The target was an Asp23/Gls24 family envelope stress response protein from Nocardiopsaceae, or possibly one domain of it.

Target sequence: MAAADGDPGEVARRLVREAERFPDVVELSSGGFGTLTTPVPGGRVLGVAVRDDSVEVGVVVRFGRPLPEIAAELRRGLTPVAGGRTVHVSVEDVVAGLRDGARTGG

Starting nanobody, numbered sequentially along the chain: QVQLQESGGGLVQPGGSLRLSCAASGSISSKNYVGWYRQAPGKQREPVAISLSKGKTHYAEPVKGRFTISRDNAQNKVYLQMNSLKPEDTAVYYCWLDSADGESVSWGQGTQVTVSS

Here is the predicted structure of the unmutated complex.
């Protein structure tokens, strides 16, 4: 059973954890206007906007594979934990790989 | 399916310039991502440049400062301006963009760039 039916904050945190498992993903991104977030008690989950019937997940990815393929793989991998919501993936930025700003255990 | 056709390749001396063009059969204004790859004989296909729909671009380190990607949404074209060309830039250059289903890429046939004395 996926835990996607819970409180939007719980869904958002799960989506972040699952997105971070993808090798291409360096980090989640709140987007150019900072709007890809989900409010929670005491703050916000960055990088995911959870709505009634959809979620939007913003990511920064490593330079390499064509971005549509990365986005499609993320969409498929995140759908099981989205609580029946349609998953939209937005690649917000690209970085040069493992040199700077990336977690080394990718 | 979107059809892509690259042009603008050719033989050029080191230090010269070329402008590659990629014509798309469908609208690119709805595409989030477009880019260029290249492949030299006997080597893996490698990324060269990408353009996100909001204007952000990224370049492979060997071409940074010398190459510029751009797009013309009204004409459904993507360009790669290549300056200060080096023999190491010799390759077949391919453009790409989102496929019609949004799950894979559409690739062009490629255009040969040869940088040689």
């Amino acid at each position: 059973m996926a835990a996607a039916d819970g409180d939007p904050g719980e869904v958002a945190r799960r989506l972040v954890r699952e997105a971070e498992r993808f090798p291409d993903v360096v980090e989640l991104s709140s987007g150019g206007f900072g709007t890809l977030t989900t409010p929670v008690p005491g703050g916000r989950v960055l990088g995911v906007a959870v709505r009634d019937d959809s979620v939007e997940v913003g990511v920064v990815v490593r330079f390499g594979r064509p971005l549509p393929e990365i986005a499609a793989e993320l969409r498929r991998g995140l759908t099981p934990v989205a609580g029946g919501r349609t998953v939209h993936v937005s690649v917000e930025d690209v970085v040069a790989g493992l040199r700077d700003g990336a977690r080394t255990g990718g | 399916q979107v059809q892509l056709q690259e042009s603008g390749g050719g033989l050029v001396q080191p230090g010269g310039s070329l402008r590659l063009s990629c014509a798309a059969s469908g609208s690119i204004s709805s595409k989030n991502y477009v880019g260029w790859y290249r492949q030299a004989p006997g080597k893996q296909r490698e990324p060269v440049a990408i353009s996100l729909s909001k204007g952000k671009t990224h370049y492979a380190e060997p071409v940074k400062g010398r190459f510029t990607i751009s797009r013309d949404n009204a004409q459904n074209k993507v360009y790669l301006q290549m300056n200060s060309l080096k023999p190491e830039d010799t390759a077949v250059y391919y453009c790409w963009l989102d496929s019609a289903d949004g799950e894979s890429v559409s690739w062009g046939q490629g255009t040969q760039v040869t940088v040689s004395s």

All structures and changes in binding described here were computed, not measured.

Trial 1 introduced p.Tyr59Met/p.Asp98His into the binder. Tyr59, in CDR2, had only grazed target Phe63, and Asp98, in CDR3, had no steady contact. Predicted binding was far weaker. No reliable pose emerged, and the sparse original contacts did not explain the loss. The starting sequence remained the working design, the best so far, on which the next trial was built and against which it was judged.

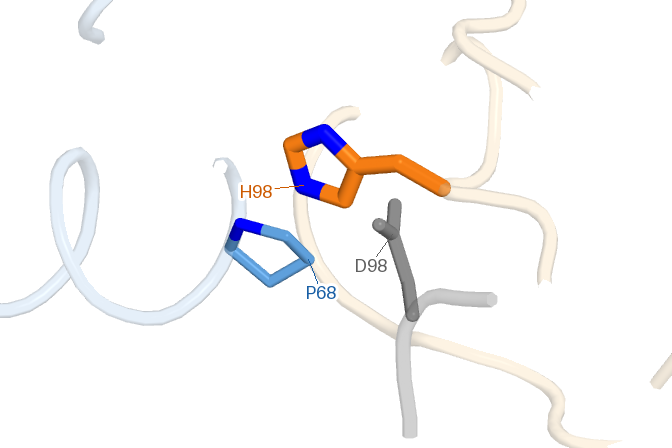
The p.Asp98His mutation near target Pro68, with the old side chain gray, the new one orange and target residues blue. Each close-up shows one of several predicted models, with close polar atoms joined by dashes; the text goes by what most predictions agree on, which may be fewer bonds.

In trial 2, p.Tyr33His/p.Leu52Ile altered a CDR1 tyrosine that lay against target Leu67, Pro68 and Val91, and a CDR2 leucine that touched target Asp93. Predicted affinity fell, and the pair was dropped. Ile52 still met Asp93, but His33 retained only Leu67. The smaller, more polar ring probably covered this nonpolar patch less well.

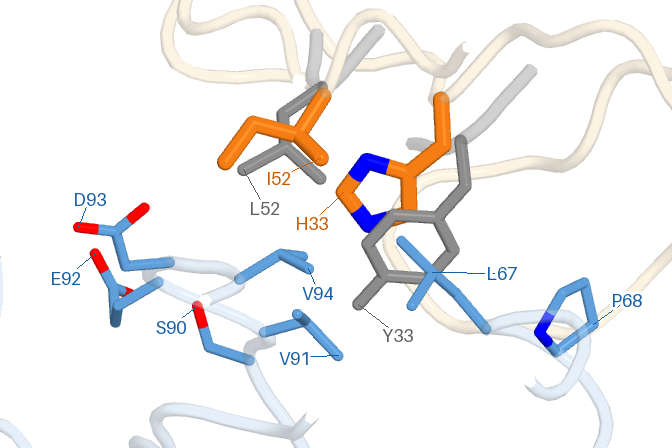
The p.Tyr33His/p.Leu52Ile mutations beside target Leu67, Pro68 and Ser90 to Val94.

Trial 3 combined p.His58Tyr/p.Asp98Leu/p.Glu103Ala. His58 in CDR2 had rested on target Phe63 and Val94, while neither CDR3 acid had a steady partner. The combination was predicted to be beneficial and became the working design. Tyr58 extended its contacts to target Ala96, Leu98 met target Pro68, and Ala103 touched target Arg75. Elsewhere, binder Arg45 and Lys54 formed salt bridges with target Glu69 and Glu92, respectively, and binder Asp101 reached target His88, although Tyr33 left Pro68. Exchanging idle charges for nonpolar contact plausibly helped, but no single mutation could be credited.

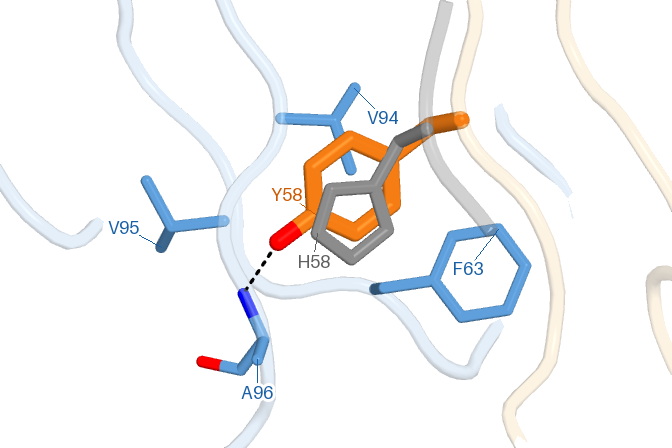
The p.His58Tyr mutation with target Phe63, Val94, Val95 and Ala96.

Trial 4 tested p.Leu52Ile/p.Gly102Asn. Leu52 had lain against target Asp93 and Val94, and the backbone of Gly102 in CDR3 had hydrogen-bonded to target Arg75. Predicted binding was greatly reduced, so neither was kept. Ile52 only skimmed the surface. Asn102 preserved the Arg75 bond and added one to the backbone of target Val89, but binder Asp101 lost its own backbone bond to Val89. Branching near the backbone may have fitted poorly at position 52, and replacing the flexible glycine may have disturbed the loop.

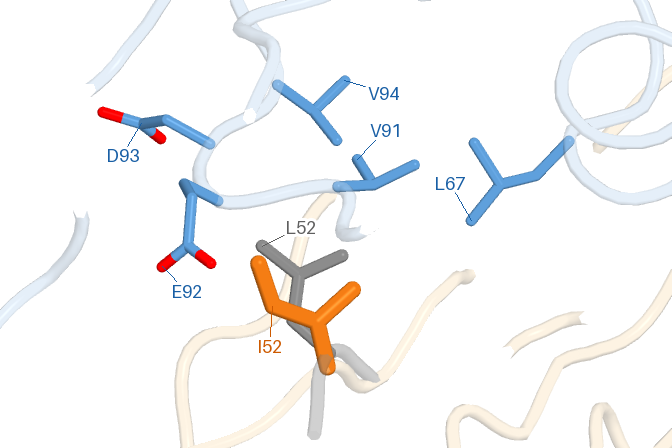
The p.Leu52Ile mutation with target Leu67 and Val91 to Val94.

The mutations of trial 5, p.Lys56Ile/p.Leu98Phe, replaced a CDR2 lysine that formed a salt bridge with target Asp93 and the leucine on target Pro68. They were predicted to be highly damaging and were discarded. Ile56 found no steady partner, Phe98 moved to target Ala71, and binder Asp101 lost its hold on target His88 and Val89. Both the missing charge and a bulky ring displacing CDR3 were plausible causes.

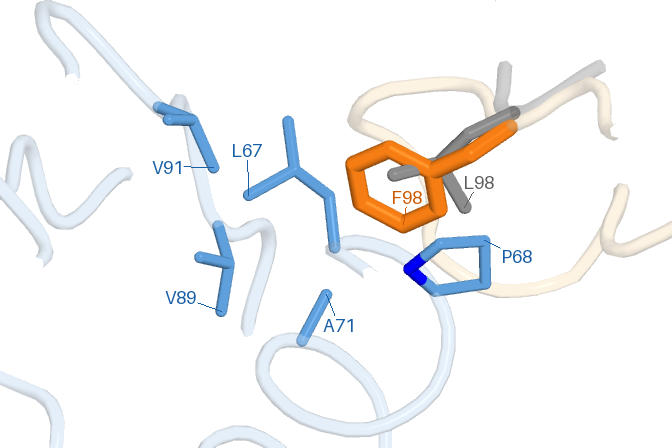
The p.Leu98Phe mutation among target Leu67, Pro68, Ala71, Val89 and Val91.

Trial 6 made the changes p.Tyr33Leu/p.Lys56Asp/p.Asp101Ser. Tyr33 had touched target Val91 and hydrogen-bonded to its backbone, Lys56 had paired with target Asp93, and Asp101 had contacted target His88 and the Val89 backbone. Predicted affinity fell steeply, and the set was rejected. The variant could not be placed with confidence. Leucine lacks a hydrogen-bonding side chain, and an aspartate facing Asp93 would be expected to repel it, but these explanations remained inferences.

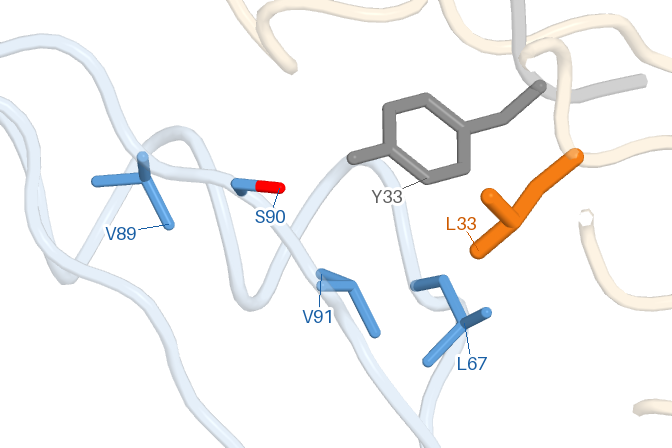
The p.Tyr33Leu mutation near target Leu67, Val89, Ser90 and Val91.

In trial 7, p.Tyr59Ser/p.Asp101Pro/p.Gly102Leu changed the tyrosine that brushed target Phe63, along with the CDR3 pair that engaged target His88, Val89 and Arg75. Predicted binding was much weaker, and the working design stood. Again there was no dependable pose. Proline has no amide hydrogen and restricts the backbone, so together with the loss of glycine it may have kept the loop from pairing with the target strand.

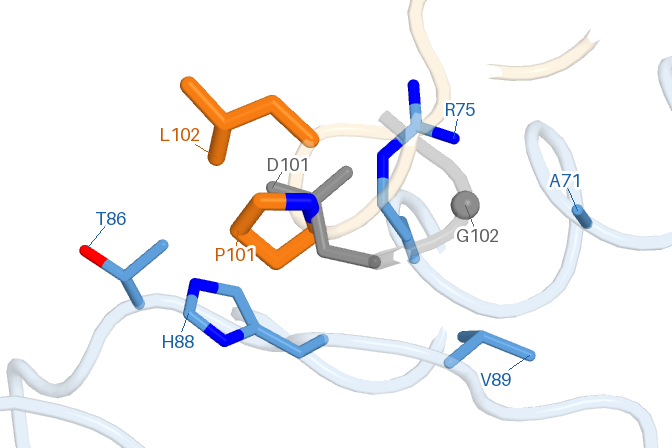
The p.Asp101Pro/p.Gly102Leu mutations, laid onto the earlier design's pose, with target Ala71, Arg75, Thr86, His88 and Val89.

Trial 8 examined p.Ile50Pro/p.Tyr59Phe in CDR2, where Ile50 had bridged target Phe63 and Leu67 and Tyr59 had lightly touched Phe63. The pair was predicted to be strongly deleterious and was set aside. The pose shifted, leaving Pro50 on Leu67 alone and Phe59 without steady contact. Binder Leu52 and Asp101 gained contacts, but Tyr33 lost target Val91 and the Arg45 salt bridge disappeared. Proline probably distorted the binder strand that supported this surface.

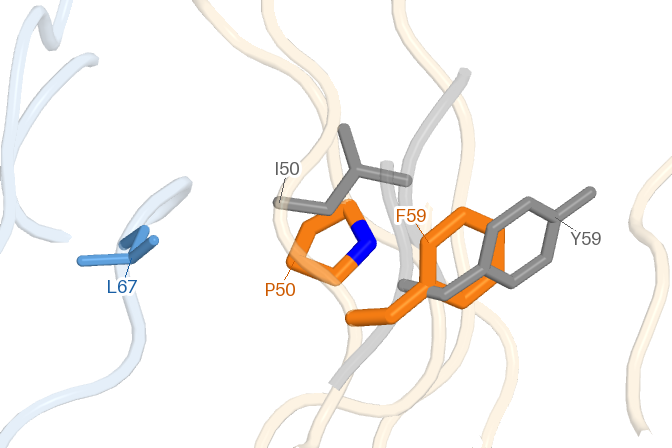
The p.Ile50Pro/p.Tyr59Phe mutations near target Leu67, with the old binder laid onto the new pose.

Trial 9 brought in p.Tyr33Asn/p.Leu52Val/p.Trp96Met. Tyr33 had held target Val91, Leu52 had covered target Asp93 and Val94, and Trp96 in CDR3 had spanned target Leu67 and Pro68. Predicted affinity dropped sharply, and none was retained. Asn33 kept the Val91 backbone bond and touched Leu67, but Val52 made only glancing contacts and Met96 kept only Pro68. Binder Ser53 gained a hydrogen bond to target Glu92, while the Arg45 and Lys54 salt bridges vanished. The smaller side chains probably left the interface underfilled.

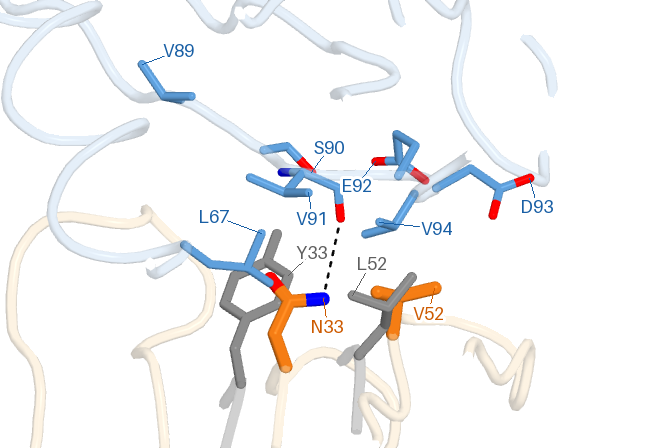
The p.Tyr33Asn/p.Leu52Val mutations with target Leu67 and Val89 to Val94.

Trial 10 applied p.Tyr58Ile/p.Tyr59Gly to the tyrosine covering target Phe63, Val94 and Ala96 and to its neighbor at the edge of Phe63. Predicted binding was reduced, leaving the working design as it was. Ile58 held Phe63 and Val94 but not Ala96, which Gly59 only brushed. Shorter reach at position 58 or a looser backbone at 59 could have been responsible.

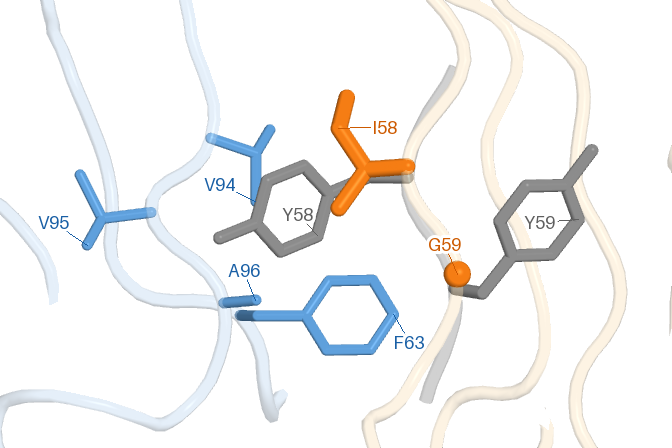
The p.Tyr58Ile/p.Tyr59Gly mutations beside target Phe63 and Val94 to Ala96.

In trial 11, p.Ala100Gly/p.Val105Tyr altered CDR3, where Ala100 had grazed target Val89 and Val105 had rested on target Pro68. Predicted affinity rose, and both mutations entered the working design. Gly100 lightly touched target Val89 and Ser90, and Tyr105 stayed on Pro68, which binder Trp107 no longer touched. Binder Leu98 gained target Ala71, and framework Tyr37 hydrogen-bonded to the backbone of target Gly64. Aromatic rings pack well against proline, and glycine may have let the loop settle, though their contributions were not separated.

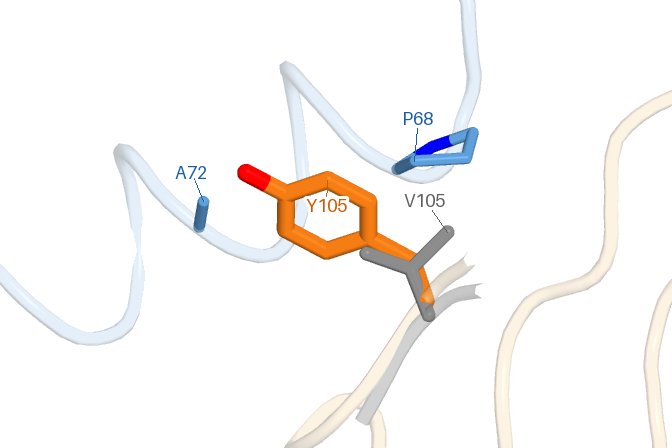
The p.Val105Tyr mutation with target Pro68 and Ala72.

Trial 12 tried p.Ile50Tyr/p.Tyr59Trp, replacing the isoleucine on target Phe63 and Leu67 and the tyrosine that skirted Phe63. Predicted binding was far weaker, and the pair was abandoned. Tyr50 kept both partners and added hydrogen bonds to the backbone of target Gly64 and Arg65, while Trp59 reached the target's own Leu98 and Arg99. These added contacts did not explain the result, although strain from the larger rings was possible.

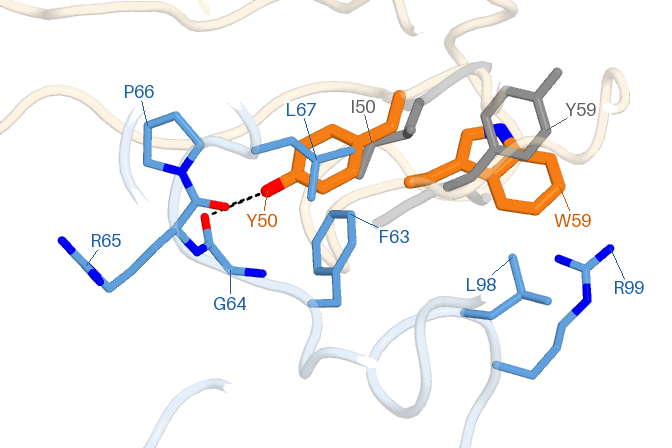
The p.Ile50Tyr/p.Tyr59Trp mutations with target Phe63 to Leu67 and target Leu98 and Arg99.

For trial 13, the mutations were p.Lys56Tyr/p.Tyr105Trp. Lys56 had formed its salt bridge with target Asp93, and Tyr105 had lain on target Pro68. The change was predicted to be deleterious and was not carried forward. Tyr56 had no steady contact, and Trp105 found nothing beyond Pro68. The likeliest cost was the loss of lysine's polar link to an acidic stretch of the target.

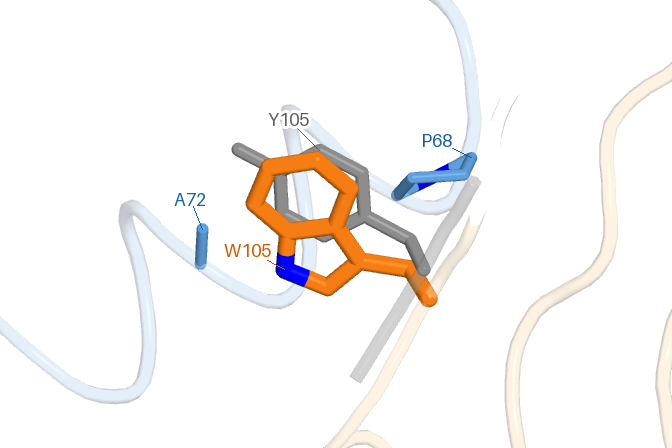
The p.Tyr105Trp mutation beside target Pro68 and Ala72.

Trial 14 introduced p.Val34Met/p.Gly55Asp, in CDR1 and CDR2, at positions with no steady target contact. Predicted binding was improved, and this variant became the working design. Neither new residue engaged the target. However, binder Lys31 hydrogen-bonded to target Ser90, Leu52 gained target Val91, and Lys56 traded its salt bridge for a hydrogen bond to the backbone of target Glu92, while Tyr33 lost target Leu67. The benefit was presumably indirect, arising from how the loops sat.

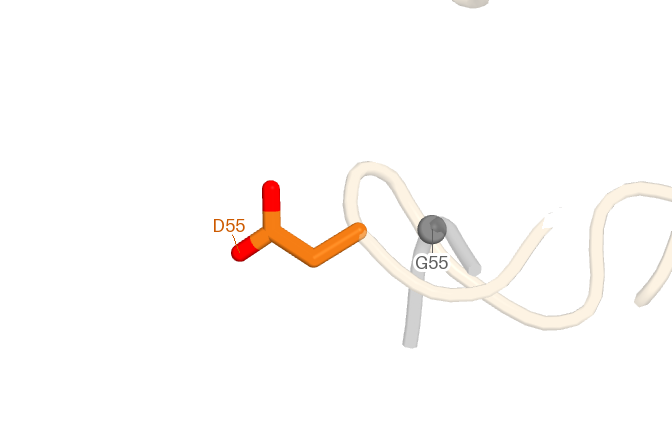
The p.Gly55Asp mutation, with no target residue close enough to be drawn.

In trial 15, p.Ile50Val/p.Ala103Tyr changed an isoleucine touching target Phe63, Leu67 and Val94 and an alanine just within reach of target Arg75. Predicted affinity fell, so the working design was unchanged. Val50 lost Val94. Tyr103 spread over target Arg75, Thr86, Val87 and His88 and bonded to the Val87 backbone, and binder Tyr33 regained Leu67. These gains may not have repaid the looser packing at position 50, or the new tyrosine may have carried its own cost.

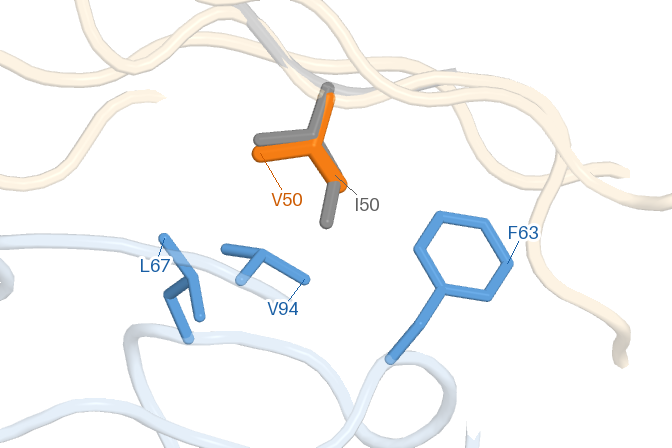
The p.Ile50Val mutation among target Phe63, Leu67 and Val94.

Trial 16 paired p.Tyr58Gln/p.Leu98Phe. Tyr58 had covered target Phe63 and Val94 and hydrogen-bonded to target Asp93, and Leu98 had nestled against target Leu67, Pro68 and Ala71. This was predicted to be severely damaging and was rejected. Gln58 kept its packing partners but bonded to the Val94 backbone instead, and Phe98 lost Leu67. Binder Lys31 lost target Ser90, and Leu52 lost target Val91. As in trial 5, the backbone bond from Asp101 to target Val89 broke, suggesting that phenylalanine pushed CDR3 out of position.

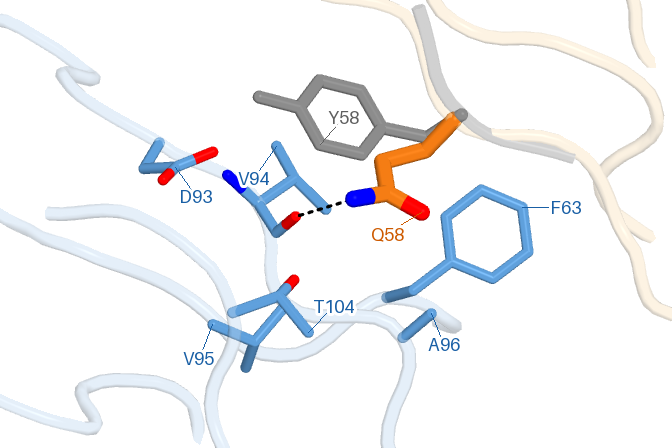
The p.Tyr58Gln mutation with target Phe63, Asp93 to Ala96 and Thr104.

Trial 17 tested p.Leu52Ser/p.Gly102Ser. Leu52 had lain across target Val91, Asp93 and Val94, and Gly102 had paired backbone to backbone with target Val89. Predicted binding was greatly weakened, and the mutations were discarded. The pose shifted, and neither serine made steady contact. Binder Tyr33 picked up target Leu67, but Lys56 lost target Glu92, and Asp101 lost target His88 and Val89. The binder had probably lost both a nonpolar anchor and the loop shape needed for backbone pairing.

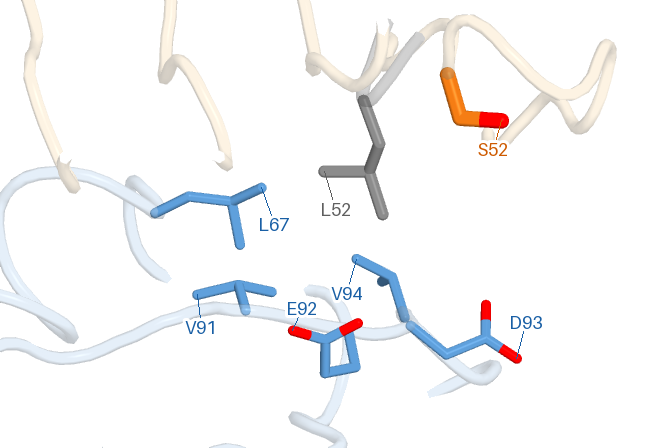
The p.Leu52Ser mutation near target Leu67 and Val91 to Val94.

The best design overall came from trial 14 and carried p.Val34Met/p.Gly55Asp/p.His58Tyr/p.Asp98Leu/p.Ala100Gly/p.Glu103Ala/p.Val105Tyr. Its predicted binding was far stronger than that of the starting nanobody, and its interface was modelled with confidence.

Final sequence: QVQLQESGGGLVQPGGSLRLSCAASGSISSKNYMGWYRQAPGKQREPVAISLSKDKTYYAEPVKGRFTISRDNAQNKVYLQMNSLKPEDTAVYYCWLLSGDGASYSWGQGTQVTVSS

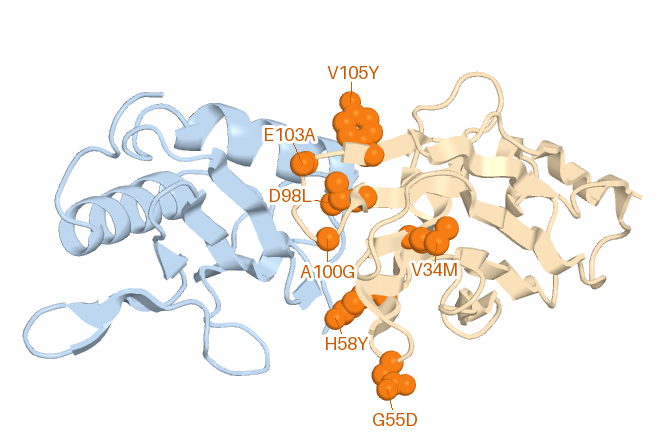
The whole final complex, with the target pale blue, the binder pale orange and side chains that differ from the start as orange spheres.

The predictions favored close nonpolar coverage of two adjoining target patches. Around target Phe63, Val91 and Val94, this came from binder Ile50, Leu52 and the rings of Tyr33 and Tyr58, supported by framework Pro47 and Ala60. Along target Pro66, Leu67, Pro68 and Ala71, it came from aromatic side chains at binder positions 37, 96, 105 and 107 and a leucine at 98. Polar contacts with the target stretch from His88 to Asp93 completed the fit: binder Asp101 and Gly102 paired with the Val89 backbone, Lys31 bonded to Ser90, Tyr33 to the Val91 backbone, Lys56 to the Glu92 backbone and Tyr58 to Asp93.

Because mutations always came in groups, the cautions rested on recurring patterns. The predictions disfavored smaller side chains at binder position 33, shorter or beta-branched ones at 52, shrinking or enlarging Ile50, phenylalanine at 98, and the loss of Lys56 or Gly102. Every variant that replaced Tyr59 also fared worse, despite its slight contact. Added contacts alone were a poor guide, and the predictions favored side chains that filled the nonpolar patches while preserving the backbone pairing of CDR3.